# Shaping a minibinder interface with a thioesterase domain-containing protein

The target is a thioesterase domain-containing protein from Pseudomonadota.

Target sequence: MVASIFDDFPSPSSARLLGWEMKGFDAEARTIEIGFQLDDRFLNPAGTVQGGFLAAMLDDTQGPCLFAASEGTVYAPTIDFHVVCLKPARPGRFTGKGRVVSLGKTIAVTEAELFDEGGSMVARGTFTGRVMEGAMARRGEK

Starting binder sequence: SDDDEEVLAIYQPALGMAYALIKQIEKFIEKNGGKGEDSKQPAKLIKKLEKRLKELMEALKKLQ

Predicted complex (target, then binder):
């Protein structure tokens, strides 16, 4: 029985939790714009969005950017990332803007910026992923 | 087998991403009526992702 594939056709669980919504995509620039919606569940004790969820929104922006820019041929699990939280964030709507910086044979570099509803940048990140194109395409055996 | 599990660990997340993007791009097109100067980009992307989704599904069926 293969019912789970279609029933579990998942936006990633974090994307559903974070209110992930595509707001734009530019194939030539290799950029994406994603909307998010967070509520009080995501707060630290100080009443601002916990930094880990800012990082999650950035990750859920950069990953889809790379996958869409490669037209679904490159899946690059994250090896490493660096995130800077620039200002406290309140619950509400956020916009993530992602860009493919470099896509090589084995390594992909992406970046993402996260904006609050007022348009202020609240966090940004750079991500390094291991390109798995060979395994998916069965072409690059090494 | 271990080889099958490794391929599934890559193909399943890719399948999920392809499906999620297709659905979100469809919603985007419906809401914006071809937002931007050229509505061809979203339509081209959706077709490419649909083809990729089919390829991934066929590959997964071969393993199961």
């Amino acid at each position: 029985m293969v019912a789970s594939i279609f029933d579990d056709f998942p936006s990633p669980s974090s994307a559903r939790l974070l209110g992930w919504e595509m707001k734009g995509f530019d194939a030539e620039a290799r950029t994406i714009e994603i909307g998010f919606q967070l509520d009080d569940r995501f707060l630290n004790p100080a009443g601002t969005v916990q930094g880990g969820f800012l990082a999650a929104m950035l990750d859920d922006t950069q990953g889809p950017c790379l996958f869409a820019a490669s037209e679904g041929t490159v899946y690059a699990p994250t090896i490493d990332f660096h995130v800077v939280c620039l200002k406290p964030a309140r619950p509400g709507r956020f916009t993530g803007k992602g860009r493919v910086v470099s896509l090589g044979k084995t390594i992909a570099v992406t970046e993402a910026e996260l904006f609050d509803e007022g348009g202020s940048m609240v966090a940004r990140g750079t991500f390094t992923g291991r390109v798995m194109e060979g395994a998916m395409a069965r072409r690059g055996e090494k | 087998s271990d080889d099958d599990e490794e391929v599934l660990a890559i193909y399943q997340p890719a399948l999920g991403m392809a499906y999620a993007l297709i659905k979100q791009i469809e919603k985007f097109i419906e809401k914006n009526g071809g937002k931007g100067e050229d509505s061809k980009q979203p339509a081209k992307l959706i077709k490419k992702l649909e083809k990729r989704l089919k390829e991934l599904m066929e590959a997964l069926k071969k393993l199961q």

All structures and binding changes described here come from computer predictions, not from laboratory measurements.

## The middle of the two helices

Round 1. What happens when K48G removes a side chain from the binder's second helix?

Result: The edit is predicted to impair binding, so the starting design remains the running best. Binder Lys48 lies against target Glu71, whereas the glycine variant cannot be placed reliably. Losing a positive charge beside an acidic residue may matter, as may glycine's tendency to loosen helices.

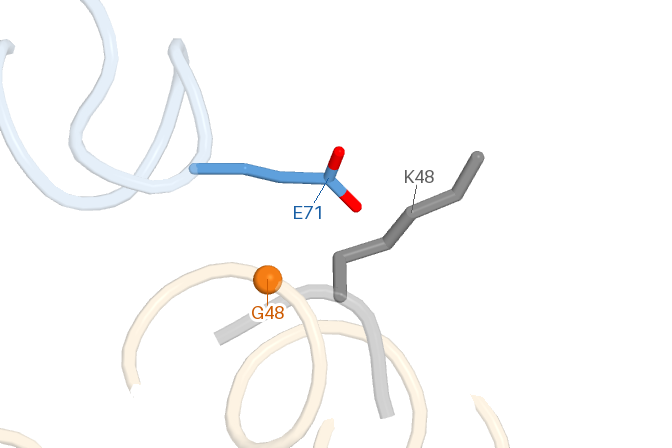
K48G beside target Glu71, with the old side chain in gray, the new residue in orange and the target in blue. Only one of the repeated predictions is pictured each time, with dashes for its possible hydrogen bonds; the text follows the consensus of the predictions, so the two can differ.

Round 2. How does A18E, in the first helix, affect the design?

Result: It is predicted to impair binding severely and is dropped. Binder Ala18 rests against target Phe67, and the glutamate variant yields no trustworthy arrangement. A larger, charged side chain probably fits poorly against this aromatic ring, where it would have to shed water.

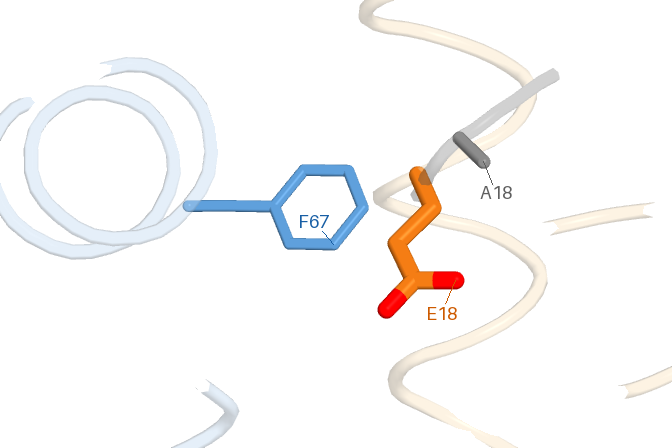
A18E shown with target Phe67.

Round 3. What does A14M do, one turn earlier in that helix?

Result: Binding is predicted to improve, making this the running best. Binder Ala14 only grazes target Phe67, while methionine reaches Phe67, Thr73 and Tyr75. Its flexible, nonpolar chain plausibly fills space that alanine leaves empty. Binder Met17 also gains target Tyr75, although binder Leu21 and Met57 lose target Trp20 and Phe6, respectively.

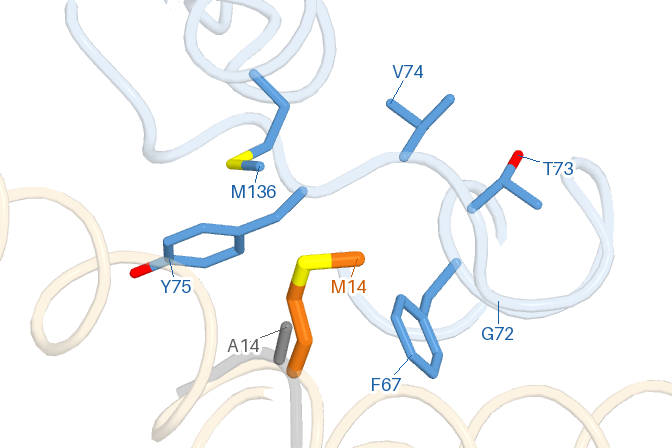
A14M among target Phe67, Gly72, Thr73, Val74, Tyr75 and Met136.

## Toward the ends of the helices

Round 4. Does L60I, near the end of the second helix, make a difference?

Result: The edit is predicted to improve binding and is carried forward. Neither side chain keeps a steady contact with the target, though binder Ile10 gains one with target Tyr75. The effect may be indirect; the contacts do not establish its cause.

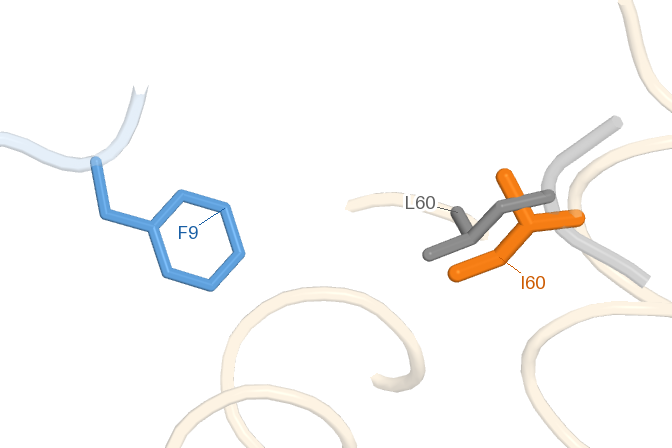
L60I shown with target Phe9.

Round 5. What follows when I10V shortens a side chain early in the first helix?

Result: Predicted binding is essentially unchanged, and the running best keeps Ile10. Both residues meet target Tyr75 and Met132, and valine adds Met136. Either branched, nonpolar side chain seems adequate for this patch.

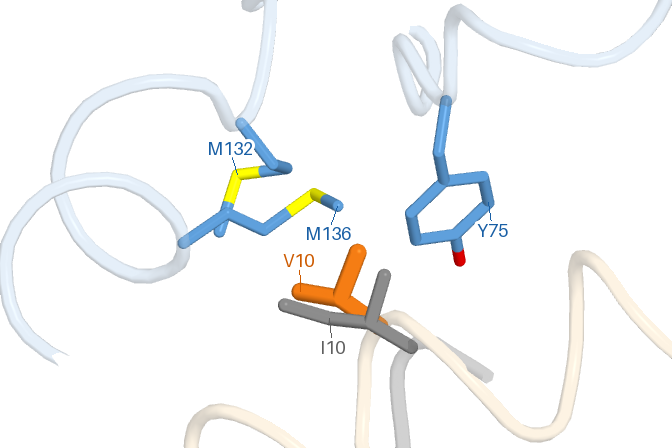
I10V with target Tyr75, Met132 and Met136.

Round 6. How does G16M/F28Y, in the middle and later part of the first helix, fare?

Result: Binding is predicted to stay about level, so neither edit is kept. Binder Met16 reaches target Phe9, where glycine had no lasting contact. Binder Phe28 touches target Lys23; tyrosine also meets Met22 and Gly24 and hydrogen-bonds to the Lys23 backbone. Meanwhile, binder Gln41 loses its packing against target Ala27. Extra contacts need not add up to a better design.

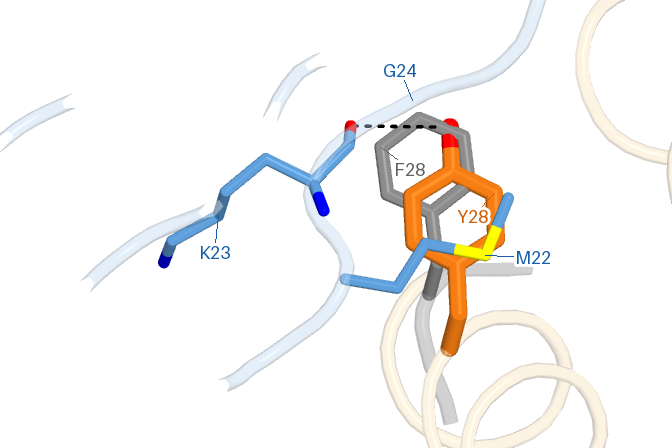
F28Y alongside target Met22, Lys23 and Gly24.

## The target's Gly72 loop and C-terminal stretch

Round 7. What is the effect of R52T in the second helix?

Result: This edit is predicted to impair binding greatly and is set aside. In the starting complex, binder Arg52 lies against target Gly72 and hydrogen-bonds to its backbone. With threonine, the binder's placement becomes uncertain. This short, branched residue probably cannot match arginine's reach, and it is also less suited to a helix.

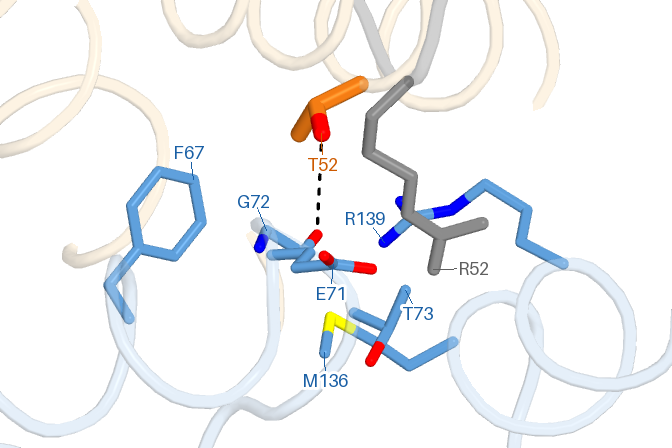
R52T with nearby target residues, including Glu71, Gly72, Thr73 and Met136.

Round 8. What comes of V7Q, near the start of the first helix?

Result: V7Q is predicted to improve binding and joins the running best. Binder Val7 contacts target Arg139, while glutamine only brushes Gly134 and Arg138. A polar, helix-friendly residue may suit this charged edge, but such light contacts do not explain the gain by themselves.

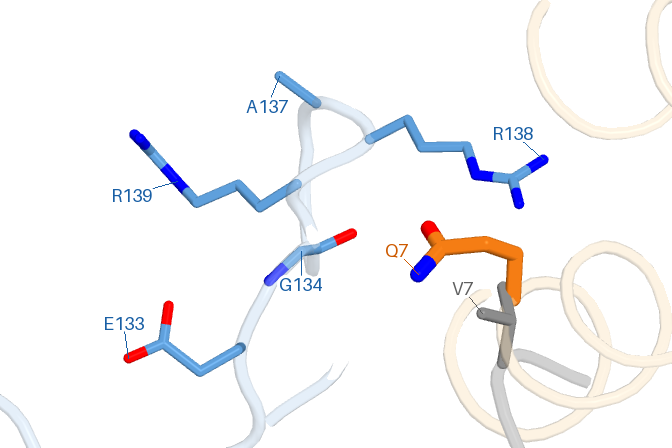
V7Q near target Glu133, Gly134, Ala137, Arg138 and Arg139.

Round 9. How does the second helix respond to R52L?

Result: Leucine is predicted to impair binding sharply, so Arg52 stays. In the running best, this binder arginine touches target Gly72 and Thr73. Leucine retains only Gly72, and binder Ile10 loses target Ala135. Since leucine favors helices, the shortcoming it shares with threonine is more likely a lack of reach or positive charge.

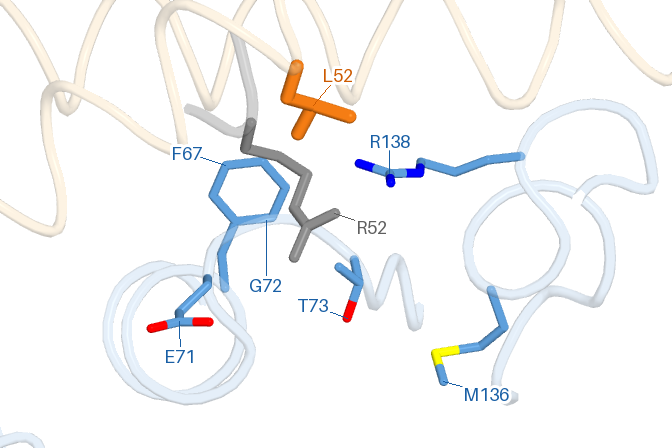
R52L with surrounding target residues, including Glu71, Gly72, Thr73 and Met136.

## Around target Trp20, the adjoining strand and the loops

Round 10. What does D3E/E6D/L21F, all in the first helix, do?

Result: The combination is predicted to impair binding and is not kept. Binder positions 3 and 6 have no persistent target contact before or after. Binder Leu21 touches target Ala68, and phenylalanine adds Trp20, Ile32 and Pro64. Binder Tyr11 and Met14 gain target Gly134, but Met14 loses target Phe67 and binder Ile10 loses target Ala135. The bulky ring may disturb packing along the helix, although the acidic swaps could also contribute.

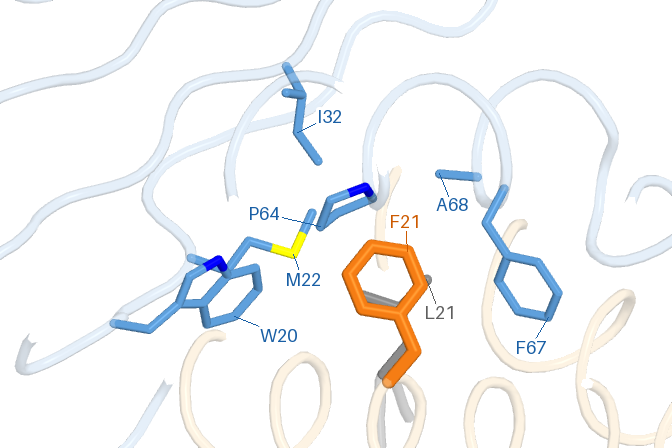
L21F among target Trp20, Met22, Ile32, Pro64, Phe67 and Ala68.

Round 11. What happens with A20F/P42M, one edit in each helix?

Result: Together they are predicted to improve binding, and both enter the running best. Unlike alanine, binder Phe20 engages target Pro12, Ala15 and Trp20. Binder Pro42 only skims target Phe25, whereas methionine lies along Met22, Gly24 and Phe25.

Nearby, binder Met17 trades target Tyr75 for Pro64, binder Leu21 trades target Ala68 for Trp20 and Phe67, and binder Gln41 loses target Asp26. Both edits plausibly bury more nonpolar surface, and removing proline may steady the helix, but their contributions cannot be separated.

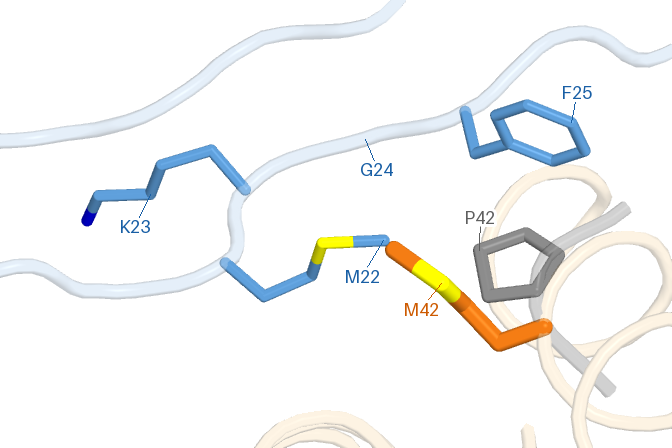
P42M beside target Met22, Lys23, Gly24 and Phe25.

Round 12. How does M17V/R52T, again spanning both helices, compare?

Result: It is predicted to impair binding heavily, and the running best stands. The binder shifts on the target. Its Val17 keeps methionine's contacts with target Pro64 and Phe67 and adds Met22 and Ala68. Binder Thr52, however, scarcely reaches target Gly72, Thr73 is no longer contacted, and Met136 is only grazed; arginine lay against them all. Round 7 suggests that R52T could account for the decline, leaving the effect of M17V unknown.

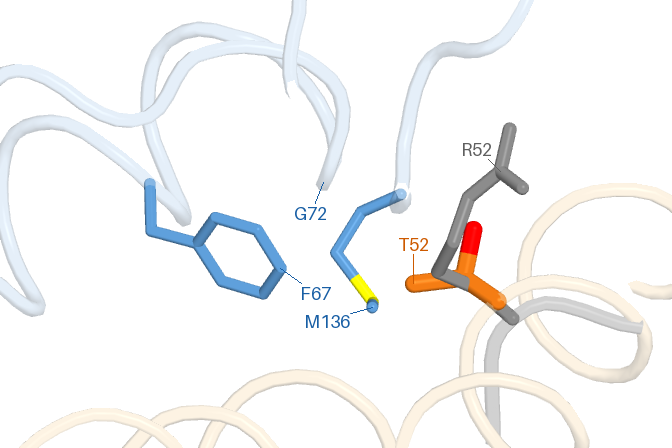
R52T with target Phe67, Gly72 and Met136, the old binder overlaid on the new pose.

Round 13. What does L15A/Q41S do by shortening a side chain in each helix?

Result: Predicted binding holds about steady, and the pair is not adopted. Binder Leu15 contacts target Phe6, while alanine contacts Phe9. Binder Ser41 replaces glutamine's faint contacts with target Phe25, Asp26 and Ala27 with a hydrogen bond to the Phe25 backbone. Binder Tyr11 also gains a hydrogen bond to the backbone of target Gly134. The longer side chains may be dispensable, or opposing effects may cancel.

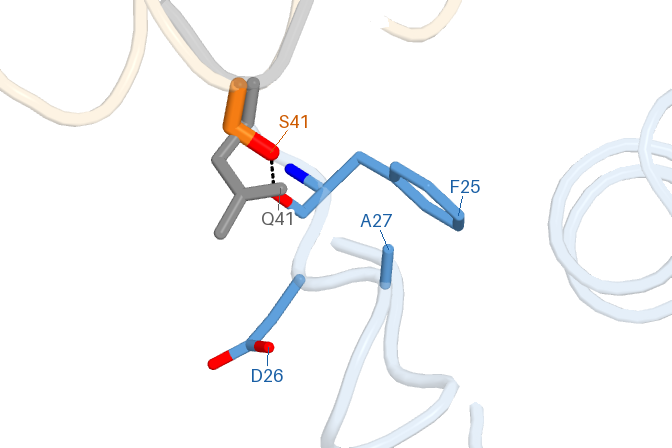
Q41S near target Phe25, Asp26 and Ala27.

Round 14. What is the effect of M42Q, early in the second helix?

Result: Glutamine is predicted to impair binding, so Met42 remains. Its hydrogen bond to the backbone of target Phe25 replaces methionine's packing against Met22, Gly24 and Phe25. New contacts from binder Phe28 to target Met22 and binder Leu49 to target Glu71 do not compensate. Nonpolar coverage of this strand appears more valuable than the hydrogen bond.

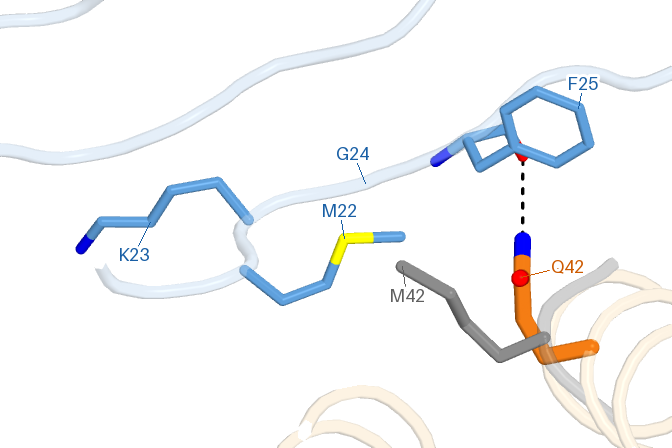
M42Q alongside target Met22, Lys23, Gly24 and Phe25.

Round 15. How does L15A/I25M/F28Y, along the first helix, fare?

Result: Binding is predicted to improve, and all three edits pass into the running best. Binder Met25 settles against target Met22, which isoleucine hardly reached. Binder Tyr28 keeps the contact with target Lys23, while binder Ala15 only skims Phe6, leucine's former partner on the target. Binder Asp38, Gln41 and Leu49 gain target Gly24, Phe25 and Glu71, respectively, and binder Met42 loses Phe25.

Because L15A and F28Y each appeared in neutral combinations, methionine's longer reach is a tempting explanation, but no variant isolates it.

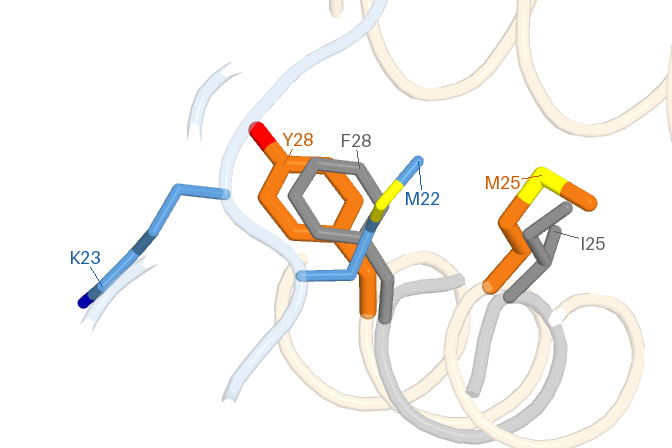
F28Y and I25M with target Met22 and Lys23.

## The second helix and the target's flanking surfaces

Round 16. Does the charge reversal E55K, late in the second helix, matter?

Result: Little changes in predicted binding, and Glu55 is retained. Neither residue contacts the target consistently, which may explain why either charge is tolerated. Binder Met57 loses target Phe9 without evident cost.

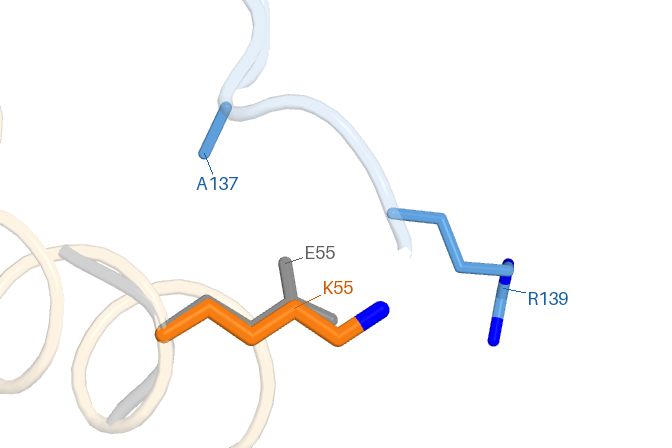
E55K shown with target Ala137 and Arg139.

Round 17. What follows from Q24H/M42W/R52E, spread over both helices?

Result: The set is predicted to impair binding by a wide margin and is discarded. Binder His24 preserves glutamine's contact with target Trp20. Binder Trp42 keeps target Met22 and Gly24, adding packing and a backbone hydrogen bond with Phe25. Binder Glu52 retains target Gly72 and Thr73 and forms a salt bridge with Arg139, but loses Met136.

Elsewhere, binder Tyr11 and Leu21 gain target Arg138 and Ala68, while binder Asp38, Gln41 and Leu45 lose packing against target Gly24, Phe25 and Ala68, respectively. Removing Arg52 is a likely cause, given the earlier rounds, though tryptophan's bulk or the histidine may contribute.

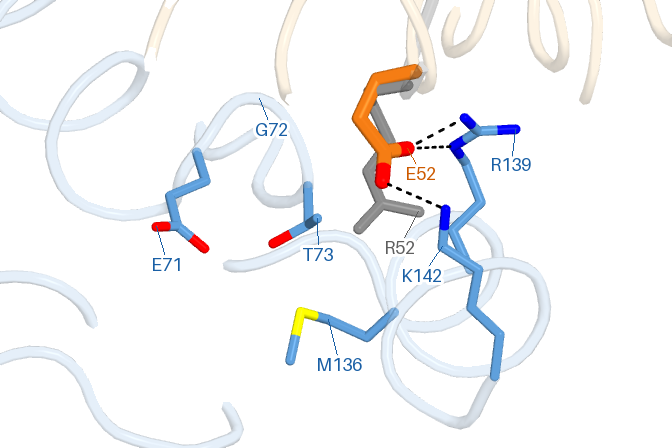
R52E among target Glu71, Gly72, Thr73, Met136, Arg139 and Lys142.

## The whole interface

The best design overall comes from round 15. It carries V7Q/A14M/L15A/A20F/I25M/F28Y/P42M/L60I and is predicted to bind far better than the start.

Final binder sequence: SDDDEEQLAIYQPMAGMAYFLIKQMEKYIEKNGGKGEDSKQMAKLIKKLEKRLKELMEAIKKLQ

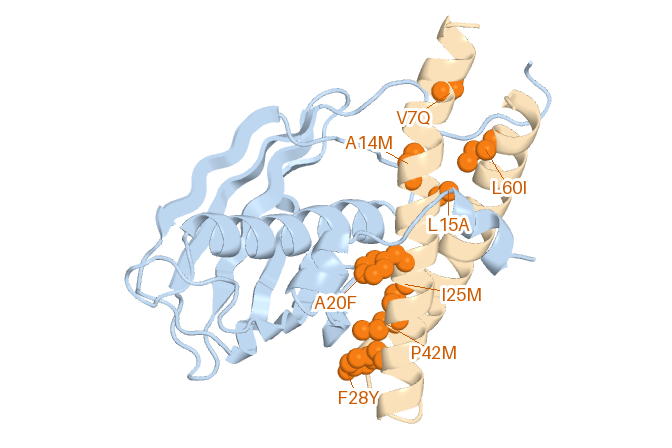
The final complex, with the target in pale blue, the binder in pale orange and side chains that differ from the start as orange spheres.

The predictions favor a broad nonpolar face on the binder's first helix. Isoleucine or valine at position 10 meets target Tyr75 and Met132, while binder Met14, Met17 and a small Ala18 surround target Phe67. Binder Phe20 and Leu21 cover target Trp20, and binder Met25 meets target Met22, although Phe20 and Met25 are supported only in combinations. At the edge, binder Lys31 pairs with target Glu21.

On the second helix, the predictions favor arginine at position 52 against the target's Gly72 loop, lysine at 48 beside target Glu71, and flexible, nonpolar methionine at 42 along the target's strand. Binder Gln7 and Ile60 are also preferred, for less clear reasons.

They argue most strongly against replacing binder Arg52 or putting glutamate at position 18, and also against glycine at 48 and glutamine at 42. An added hydrogen bond, salt bridge or larger ring is no assurance of better predicted binding when existing contacts are lost along the way.